# Mutations in a nanobody designed against PqqD

A phenylalanine, set on a helix among aspartates, marked the site in this work. The target was the bacterial protein PqqD, the peptide chaperone of pyrroloquinoline quinone biosynthesis, and the binder was a nanobody (VHH). Every structure and every statement about binding here came from computation, not measurement.

Target sequence: MNRPQRNTAIVWRHEAGRERELLAAQQQGEDISEGGTVILVHQGTMHQLNLLGGEIWLRCDGERSLEQIINELAGEYEVDRGELEQDVRDFVADLEQRGWLIDG

Starting nanobody sequence: QVQLVESGGSLVQPGGSLRLSCAASGRTSTIGSIGWFRQAPGKEREFVAAIEWSSGSTNYADSAKGRFTLSRDNTKNTVYLQMNSLKPDDTAVYYCAAVNKGYVMSSVDDIYYWGQGTQVTVSS

Predicted complex (target, then binder):
């Protein structure tokens, strides 16, 4: 691969305001309400990605490799890099299986 | 593959309490959140509550807030739904559900794994 690219057939929207609200609530230790930071519509069905899923989706531009995506996210999360890498790979593979990502 | 097994469904009187359990087994490392949906007769499945596995953050439907508490046992890959102040309207089959990491658990269309369901009946 592995330069994942968003399939242009997928209509989607980044909910930046909600993303800011979720980050603020998380920092304050508040319950995070339902809702995603990225909303996708495919074949009439709405899907939502959470904060991590949304950040991965937004970086799937056909120019970044998976390793570059992982490196960028590693600076933002206090988790083991090996775990983050596996999480990113699994999520991208799932989106590729759904046809929402293609190899760029 | 992930398997979800519910238990604890029963008949209870209005105002009573009940604790449901959901045990996850198999390739559980892919799970991002585990939670509960319910389906009353003649209605669609609806979200009840979910817990994000890594953070422990919980999320509740409005109908569950204040009455239901979701918790987890980190050593057993098990989540519990404590249901208090039960009402006849809570009568439903309760399904354990899981989504993979990266998704929001609030839509049936994103659920990767379903349990077989456990019946909760609140007699009027």
């Amino acid at each position: 691969m592995n330069r994942p690219q968003r399939n242009t057939a997928i209509v989607w929207r980044h909910e930046a305001g909600r993303e800011r609200e979720l980050l603020a609530a998380q920092q304050q230790g508040e319950d995070i309400s339902e809702g995603g930071t990225v909303i996708l519509v495919h074949q009439g069905t709405m899907h939502q990605l959470n904060l991590l899923g949304g950040e991965i989706w937004l970086r799937c531009d056909g120019e970044r490799s998976l390793e570059q995506i992982i490196n960028e996210l590693a600076g933002e999360y206090e988790v083991d890099r090996g775990e983050l890498e596996q999480d990113v790979r699994d999520f991208v593979a799932d989106l590729e299986q759904r046809g929402w990502l293609i190899d760029g | 593959q992930v398997q979800l097994v519910e238990s604890g469904g029963s008949l209870v009187q209005p105002g009573g309490s009940l604790r449901l359990s959901c045990a996850a087994s198999g390739r559980t490392s892919t799970i991002g959140s585990i939670g509960w949906f319910r389906q009353a007769p003649g209605k669609e499945r609806e979200f009840v509550a979910a817990i994000e596995w890594s953070s422990g953050s919980t999320n509740y439907a409005d109908s569950a807030k204040g009455r239901f508490t979701l918790s987890r046992d980190n050593t057993k890959n098990t989540v519990y739904l404590q249901m208090n102040s039960l009402k006849p309207d809570d009568t439903a089959v309760y399904y354990c559900a899981a989504v993979n990491k990266g998704y929001v658990m609030s839509s049936v269309d994103d659920i990767y794994y379903w349990g077989q369901g456990t019946q909760v009946t609140v007699s009027s």

Residues were numbered sequentially along each chain, without an antibody scheme. The nanobody's CDR3 spanned the target's T45–L49 strand and the helix carrying F91, D94 and R98, while CDR2 faced the loop around target E34. Each mutant was made from the current lead, initially the starting design, and compared with it.

## S106N

S106N left predicted affinity about the same. In CDR3, serine and asparagine alike only grazed target Q48, so the larger polar group found no new partner.

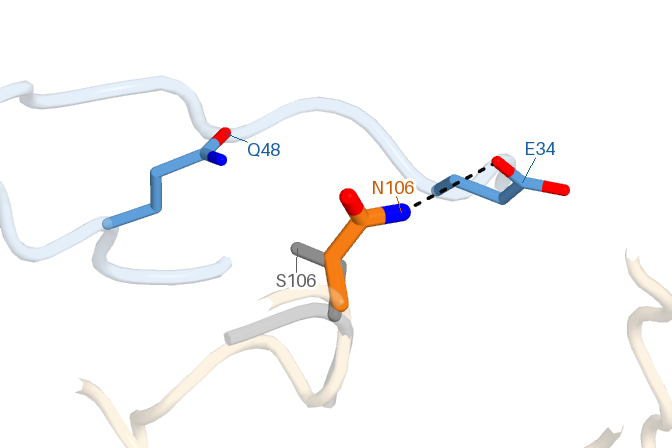
S106N near target E34 and Q48, with the old side chain in gray, the new one in orange and target residues in blue. Each close-up shows one of several predicted models, with close polar atoms joined by dashes; the text follows the consensus of the predictions, so the two can differ.

## N59Q

N59Q was expected neither to help nor to hurt. This CDR2 residue rested against target E34 before and after, suggesting that the contact tolerated an amide one carbon longer.

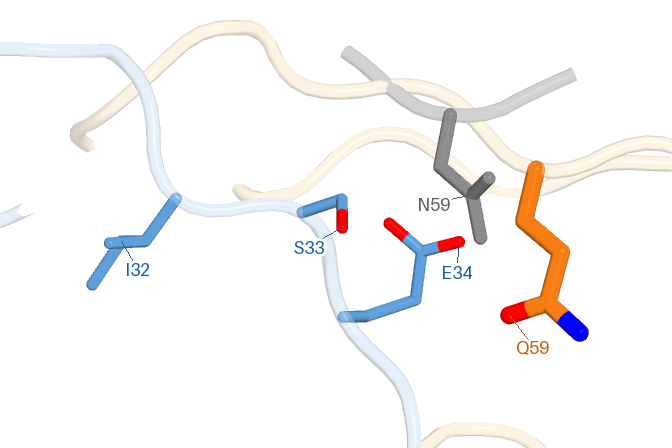
N59Q with target I32, S33 and E34.

## Y103R

Predicted affinity was far lower with Y103R. The CDR3 tyrosine had nestled against target L49, F91, D94, L95 and R98, and hydrogen-bonded to R98. The mutant could not be placed reliably on the target. A charged, flexible side chain was probably a poor substitute for an aromatic ring among these largely hydrophobic neighbours.

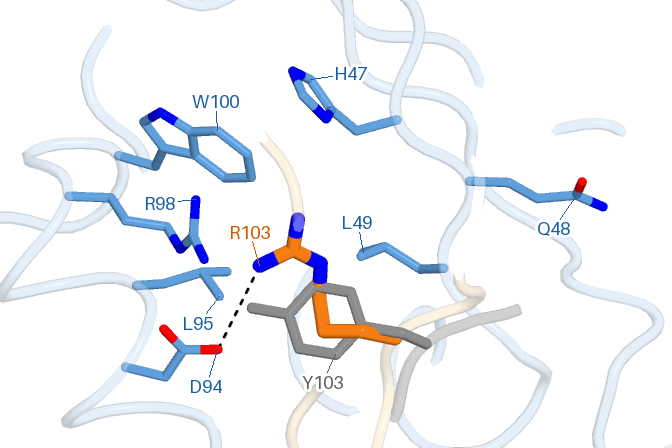
Y103R with target H47, L49, D94, L95, R98 and W100.

## S106T

S106T made no real difference to predicted affinity. Threonine, like serine, merely brushed target Q48. Together with the asparagine mutant, this suggested a peripheral position that accepted small polar residues.

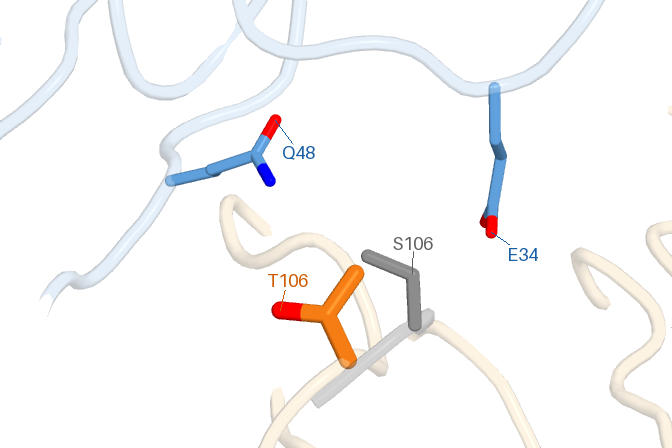
S106T beside target E34 and Q48.

## G102E

G102E was expected to hurt. The CDR3 glycine had made a backbone-to-backbone hydrogen bond with target N50. Glutamate kept it and added contact with target G53 and F91. Binder K101 also gained a backbone hydrogen bond to N50, while binder Y103 lost contact with target D94. The added contacts may not have repaid the cost of fitting a charged side chain against a nonpolar surface.

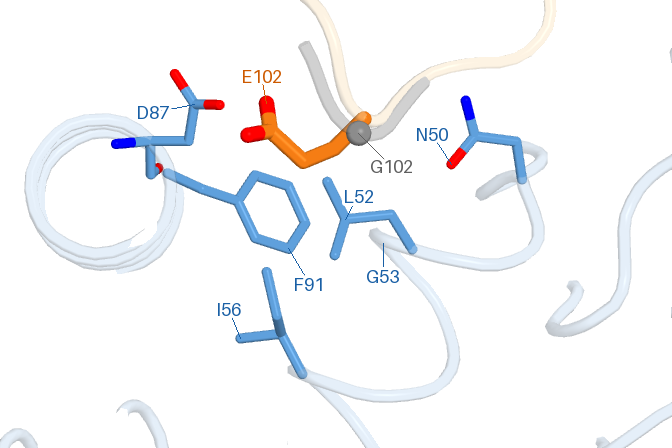
G102E among target N50, L52, G53, D87 and F91.

## Y112W

With Y112W, predicted affinity stayed roughly level. Tryptophan preserved this CDR3 residue's contact with target D94 but lacked the tyrosine's hydrogen bond to it. Binder Y103 also lost its hydrogen bond and contact with target R98. The contacts did not explain why these losses cost so little.

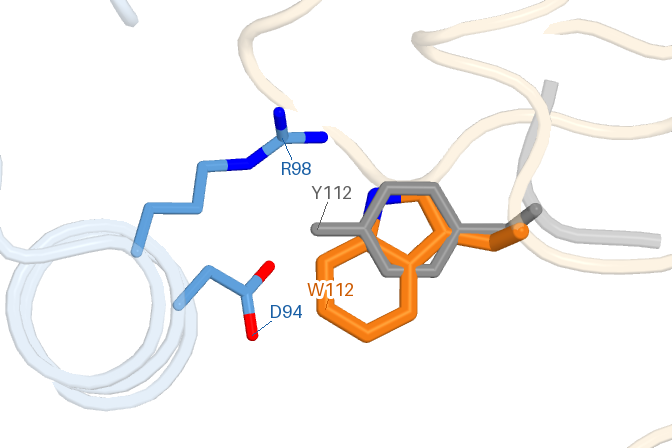
Y112W next to target D94 and R98.

## K101R

K101R lowered predicted affinity. Both side chains lay against target D87 and formed a salt bridge with it, so this CDR3 position kept its charge pairing. Elsewhere, binder S57 gained contact with target D31, and binder Y112 lost its hydrogen bond to target D94. Arginine's bulkier head may have nudged the loop, though the contacts gave no clear cause.

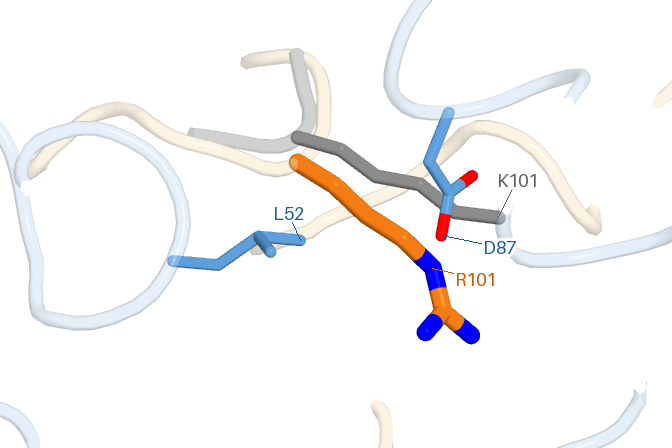
K101R with target L52 and D87.

## S107V

S107V was expected to help, and the mutant became the current lead. The CDR3 serine had scarcely reached target M46, whereas valine sat against target T45. Binder D109 gave up its own contact with T45 and gained a backbone hydrogen bond to target R98, while binder Y103 lost side-chain packing against R98. A compact, branched, nonpolar residue seemed to fit this part of the strand well.

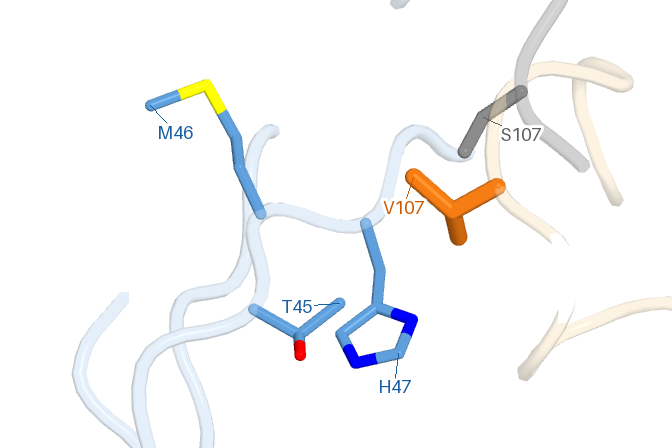
S107V alongside target T45, M46 and H47.

## N100M

Predicted affinity rose with N100M, which joined S107V in the current lead. The CDR3 asparagine had hydrogen-bonded to target D94. Methionine instead lay along the helix, against target D90, F91 and D94. Binder Y103 lost contact with target L95, and binder Y112 with D94. Covering the phenylalanine with a flexible hydrophobic chain was plausibly worth more than the polar bond it replaced.

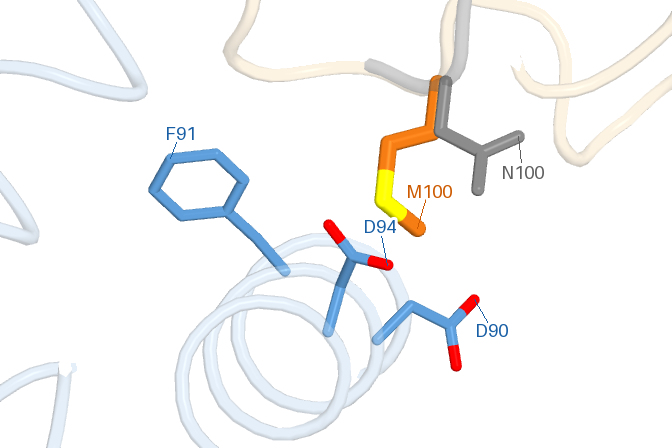
N100M with target D90, F91 and D94.

## E52R

E52R gave a lower predicted affinity. The CDR2 glutamate had only skimmed target N50. Arginine reached target S33 and E34, hydrogen-bonding to the serine, including its backbone, and forming a salt bridge with the glutamate. Binder S55 also gained a hydrogen bond to target D31. These gains did not account for the result, although polar bonds on a loop often recover little of the cost of displacing water.

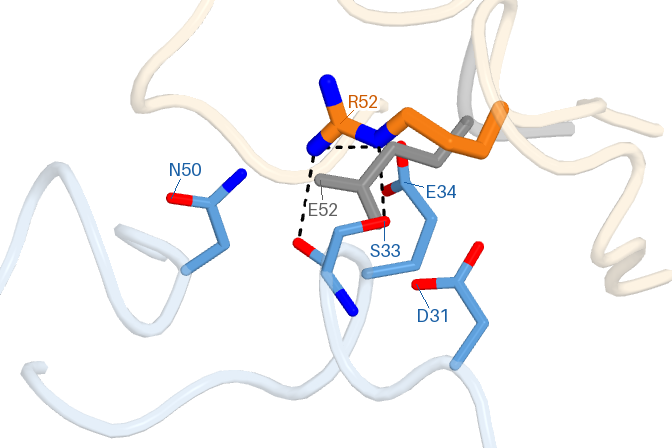
E52R near target D31, S33, E34 and N50.

## G102K

G102K was expected to hurt badly. Glycine had held the backbone hydrogen bond to target N50, but lysine yielded no trustworthy model of the complex. Since both charges had now done worse than glycine, limited room or a need for glycine's backbone flexibility seemed likelier than a charge preference.

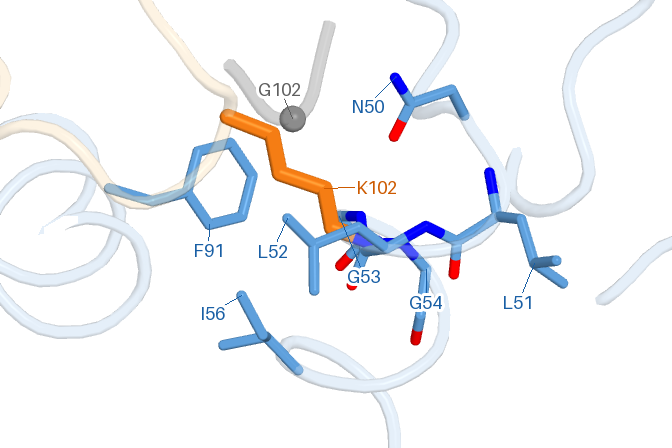
G102K laid onto the earlier design's pose, with target N50, L52, G53 and F91.

## T58L

Predicted affinity was essentially unchanged by T58L. The CDR2 threonine had been at the fringe of target I32 and E34, and leucine was just as marginal to S33 and E34. The added hydrophobic bulk apparently had nothing to bury itself against.

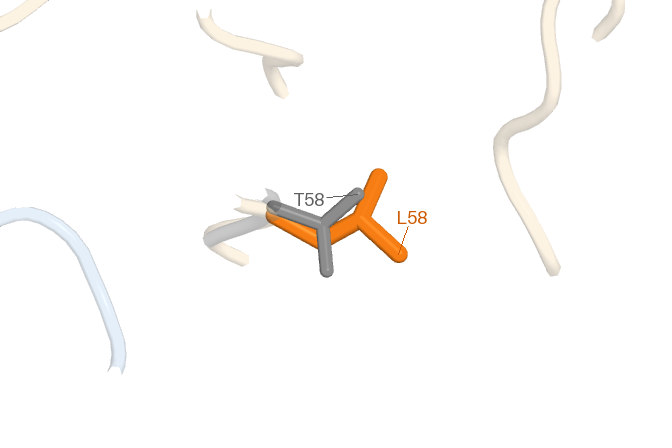
T58L, with no target residue close enough to be drawn.

## S57G

S57G had little effect on predicted affinity. Removing this CDR2 side chain took away a hydrogen bond to target D31 and left only faint contact with target S33 and E34. That bond therefore appeared to contribute little.

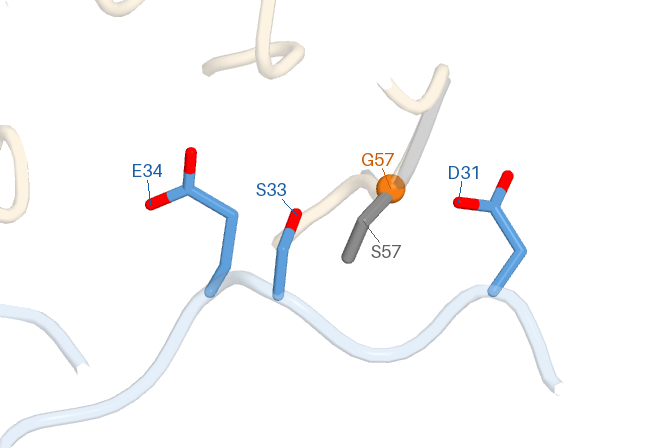
S57G beside target D31, S33 and E34.

## G102P

G102P brought a steep fall in predicted affinity, and the mutant's position on the target was left uncertain. Proline has a constrained backbone and no amide hydrogen, either of which could have disrupted the backbone pairing with target N50. Like glutamate and lysine, it also added bulk where glycine had none.

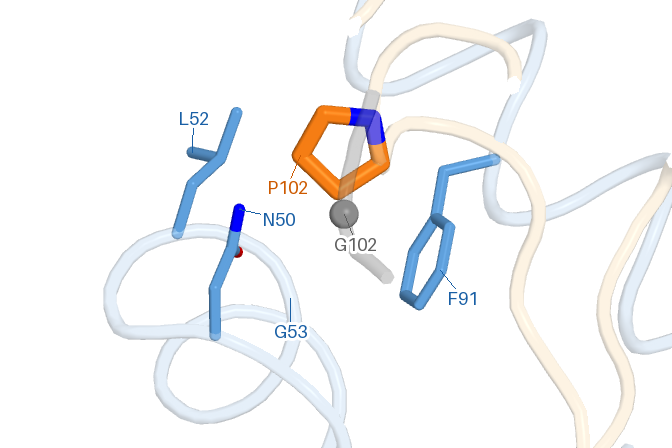
G102P laid onto the earlier design's pose, with target N50, L52, G53 and F91.

## D110W

Predicted affinity dropped sharply with D110W. In the current lead, this CDR3 aspartate touched and hydrogen-bonded to target H47 and formed a salt bridge with target R98. Tryptophan instead contacted target L49, N50, L95, R98 and W100, and the nanobody shifted.

That shift came with the loss of binder K101's salt bridge to target E83, binder Y103's hydrogen bond to R98, and the backbone pairing of binder V104 with target Q48. The large ring seemed to gain its hydrophobic contacts at the expense of the loop's alignment.

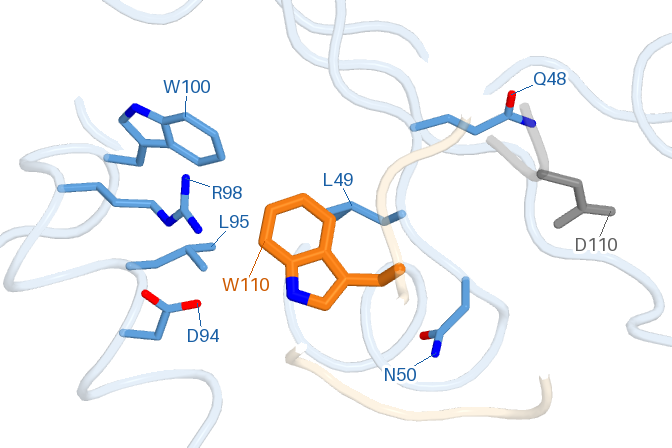
D110W with the old binder laid onto the new pose, showing target Q48, L49, N50, L95, R98 and W100.

## Y103D

Y103D was expected to hurt severely. In the current lead, the tyrosine lay against target L49 and F91 and hydrogen-bonded to target D94 and R98. With aspartate, no dependable binding arrangement emerged. As with arginine, the likely problem was exchanging a ring for a charge on a hydrophobic surface.

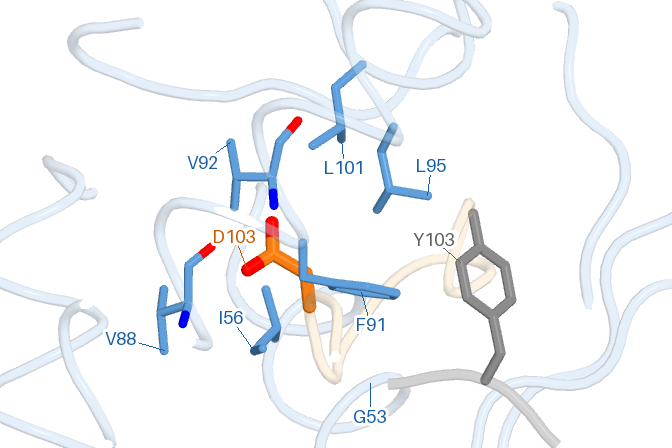
Y103D laid onto the earlier design's pose, with target G53, V88, F91, V92 and L95.

## V107L

For V107L, predicted affinity was much lower. Valine had sat firmly against target T45, whereas leucine made only glancing contact with T45, M46 and H47. The decline came even though binder R27 gained a salt bridge with target D90 and binder Y103 gained packing against target D94 and R98. Shape seemed to matter as well as hydrophobicity, since neither the smaller serine nor the longer leucine matched valine's fit.

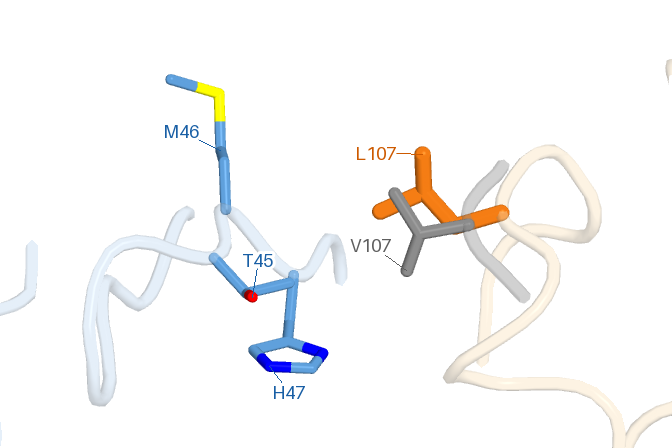
V107L alongside target T45, M46 and H47.

## The final design

The best design carried S107V and N100M. Its predicted affinity was far higher than that of the starting nanobody, and its interface was modelled with confidence.

Final sequence: QVQLVESGGSLVQPGGSLRLSCAASGRTSTIGSIGWFRQAPGKEREFVAAIEWSSGSTNYADSAKGRFTLSRDNTKNTVYLQMNSLKPDDTAVYYCAAVMKGYVMSVVDDIYYWGQGTQVTVSS

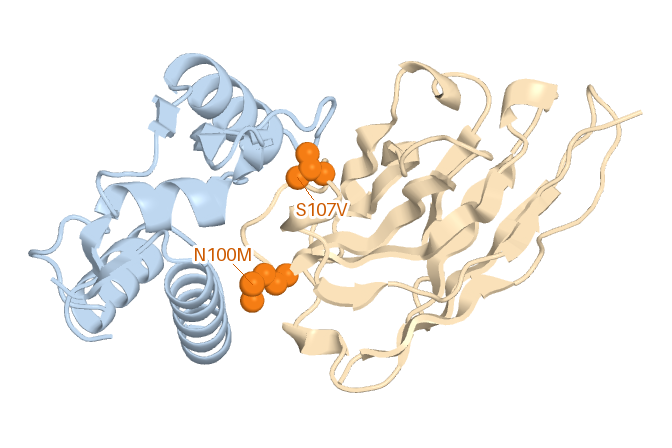
The whole final complex, with the target in pale blue, the binder in pale orange and side chains that differ from the start as orange spheres.

## What PqqD asked of a binder

The predictions favored an interface carried by CDR3. Binder Y103 supplied an aromatic ring for target L49 and F91, with hydrogen bonds to D94 and R98. Binder G102 and V104 paired through their backbones with target N50 and Q48, and glycine outperformed every replacement tried at 102. Nonpolar side chains of suitable shape were preferred on either side: methionine at binder 100 over target F91, and valine at binder 107 against target T45.

The favored charges were lysine at binder 101, facing target E83 and D87, and aspartate at binder 110, facing target H47 and R98. Binder positions 57, 58, 59, 106 and 112 tolerated the mutations tried without a predicted gain.

The predictions argued against a charge at binder 103, a side chain at 102, leucine at 107, tryptophan at 110, and arginine at 52 or 101. Extra contacts alone did not raise predicted affinity, and the mutations that did raise it added close nonpolar packing while preserving the backbone pairing with the target.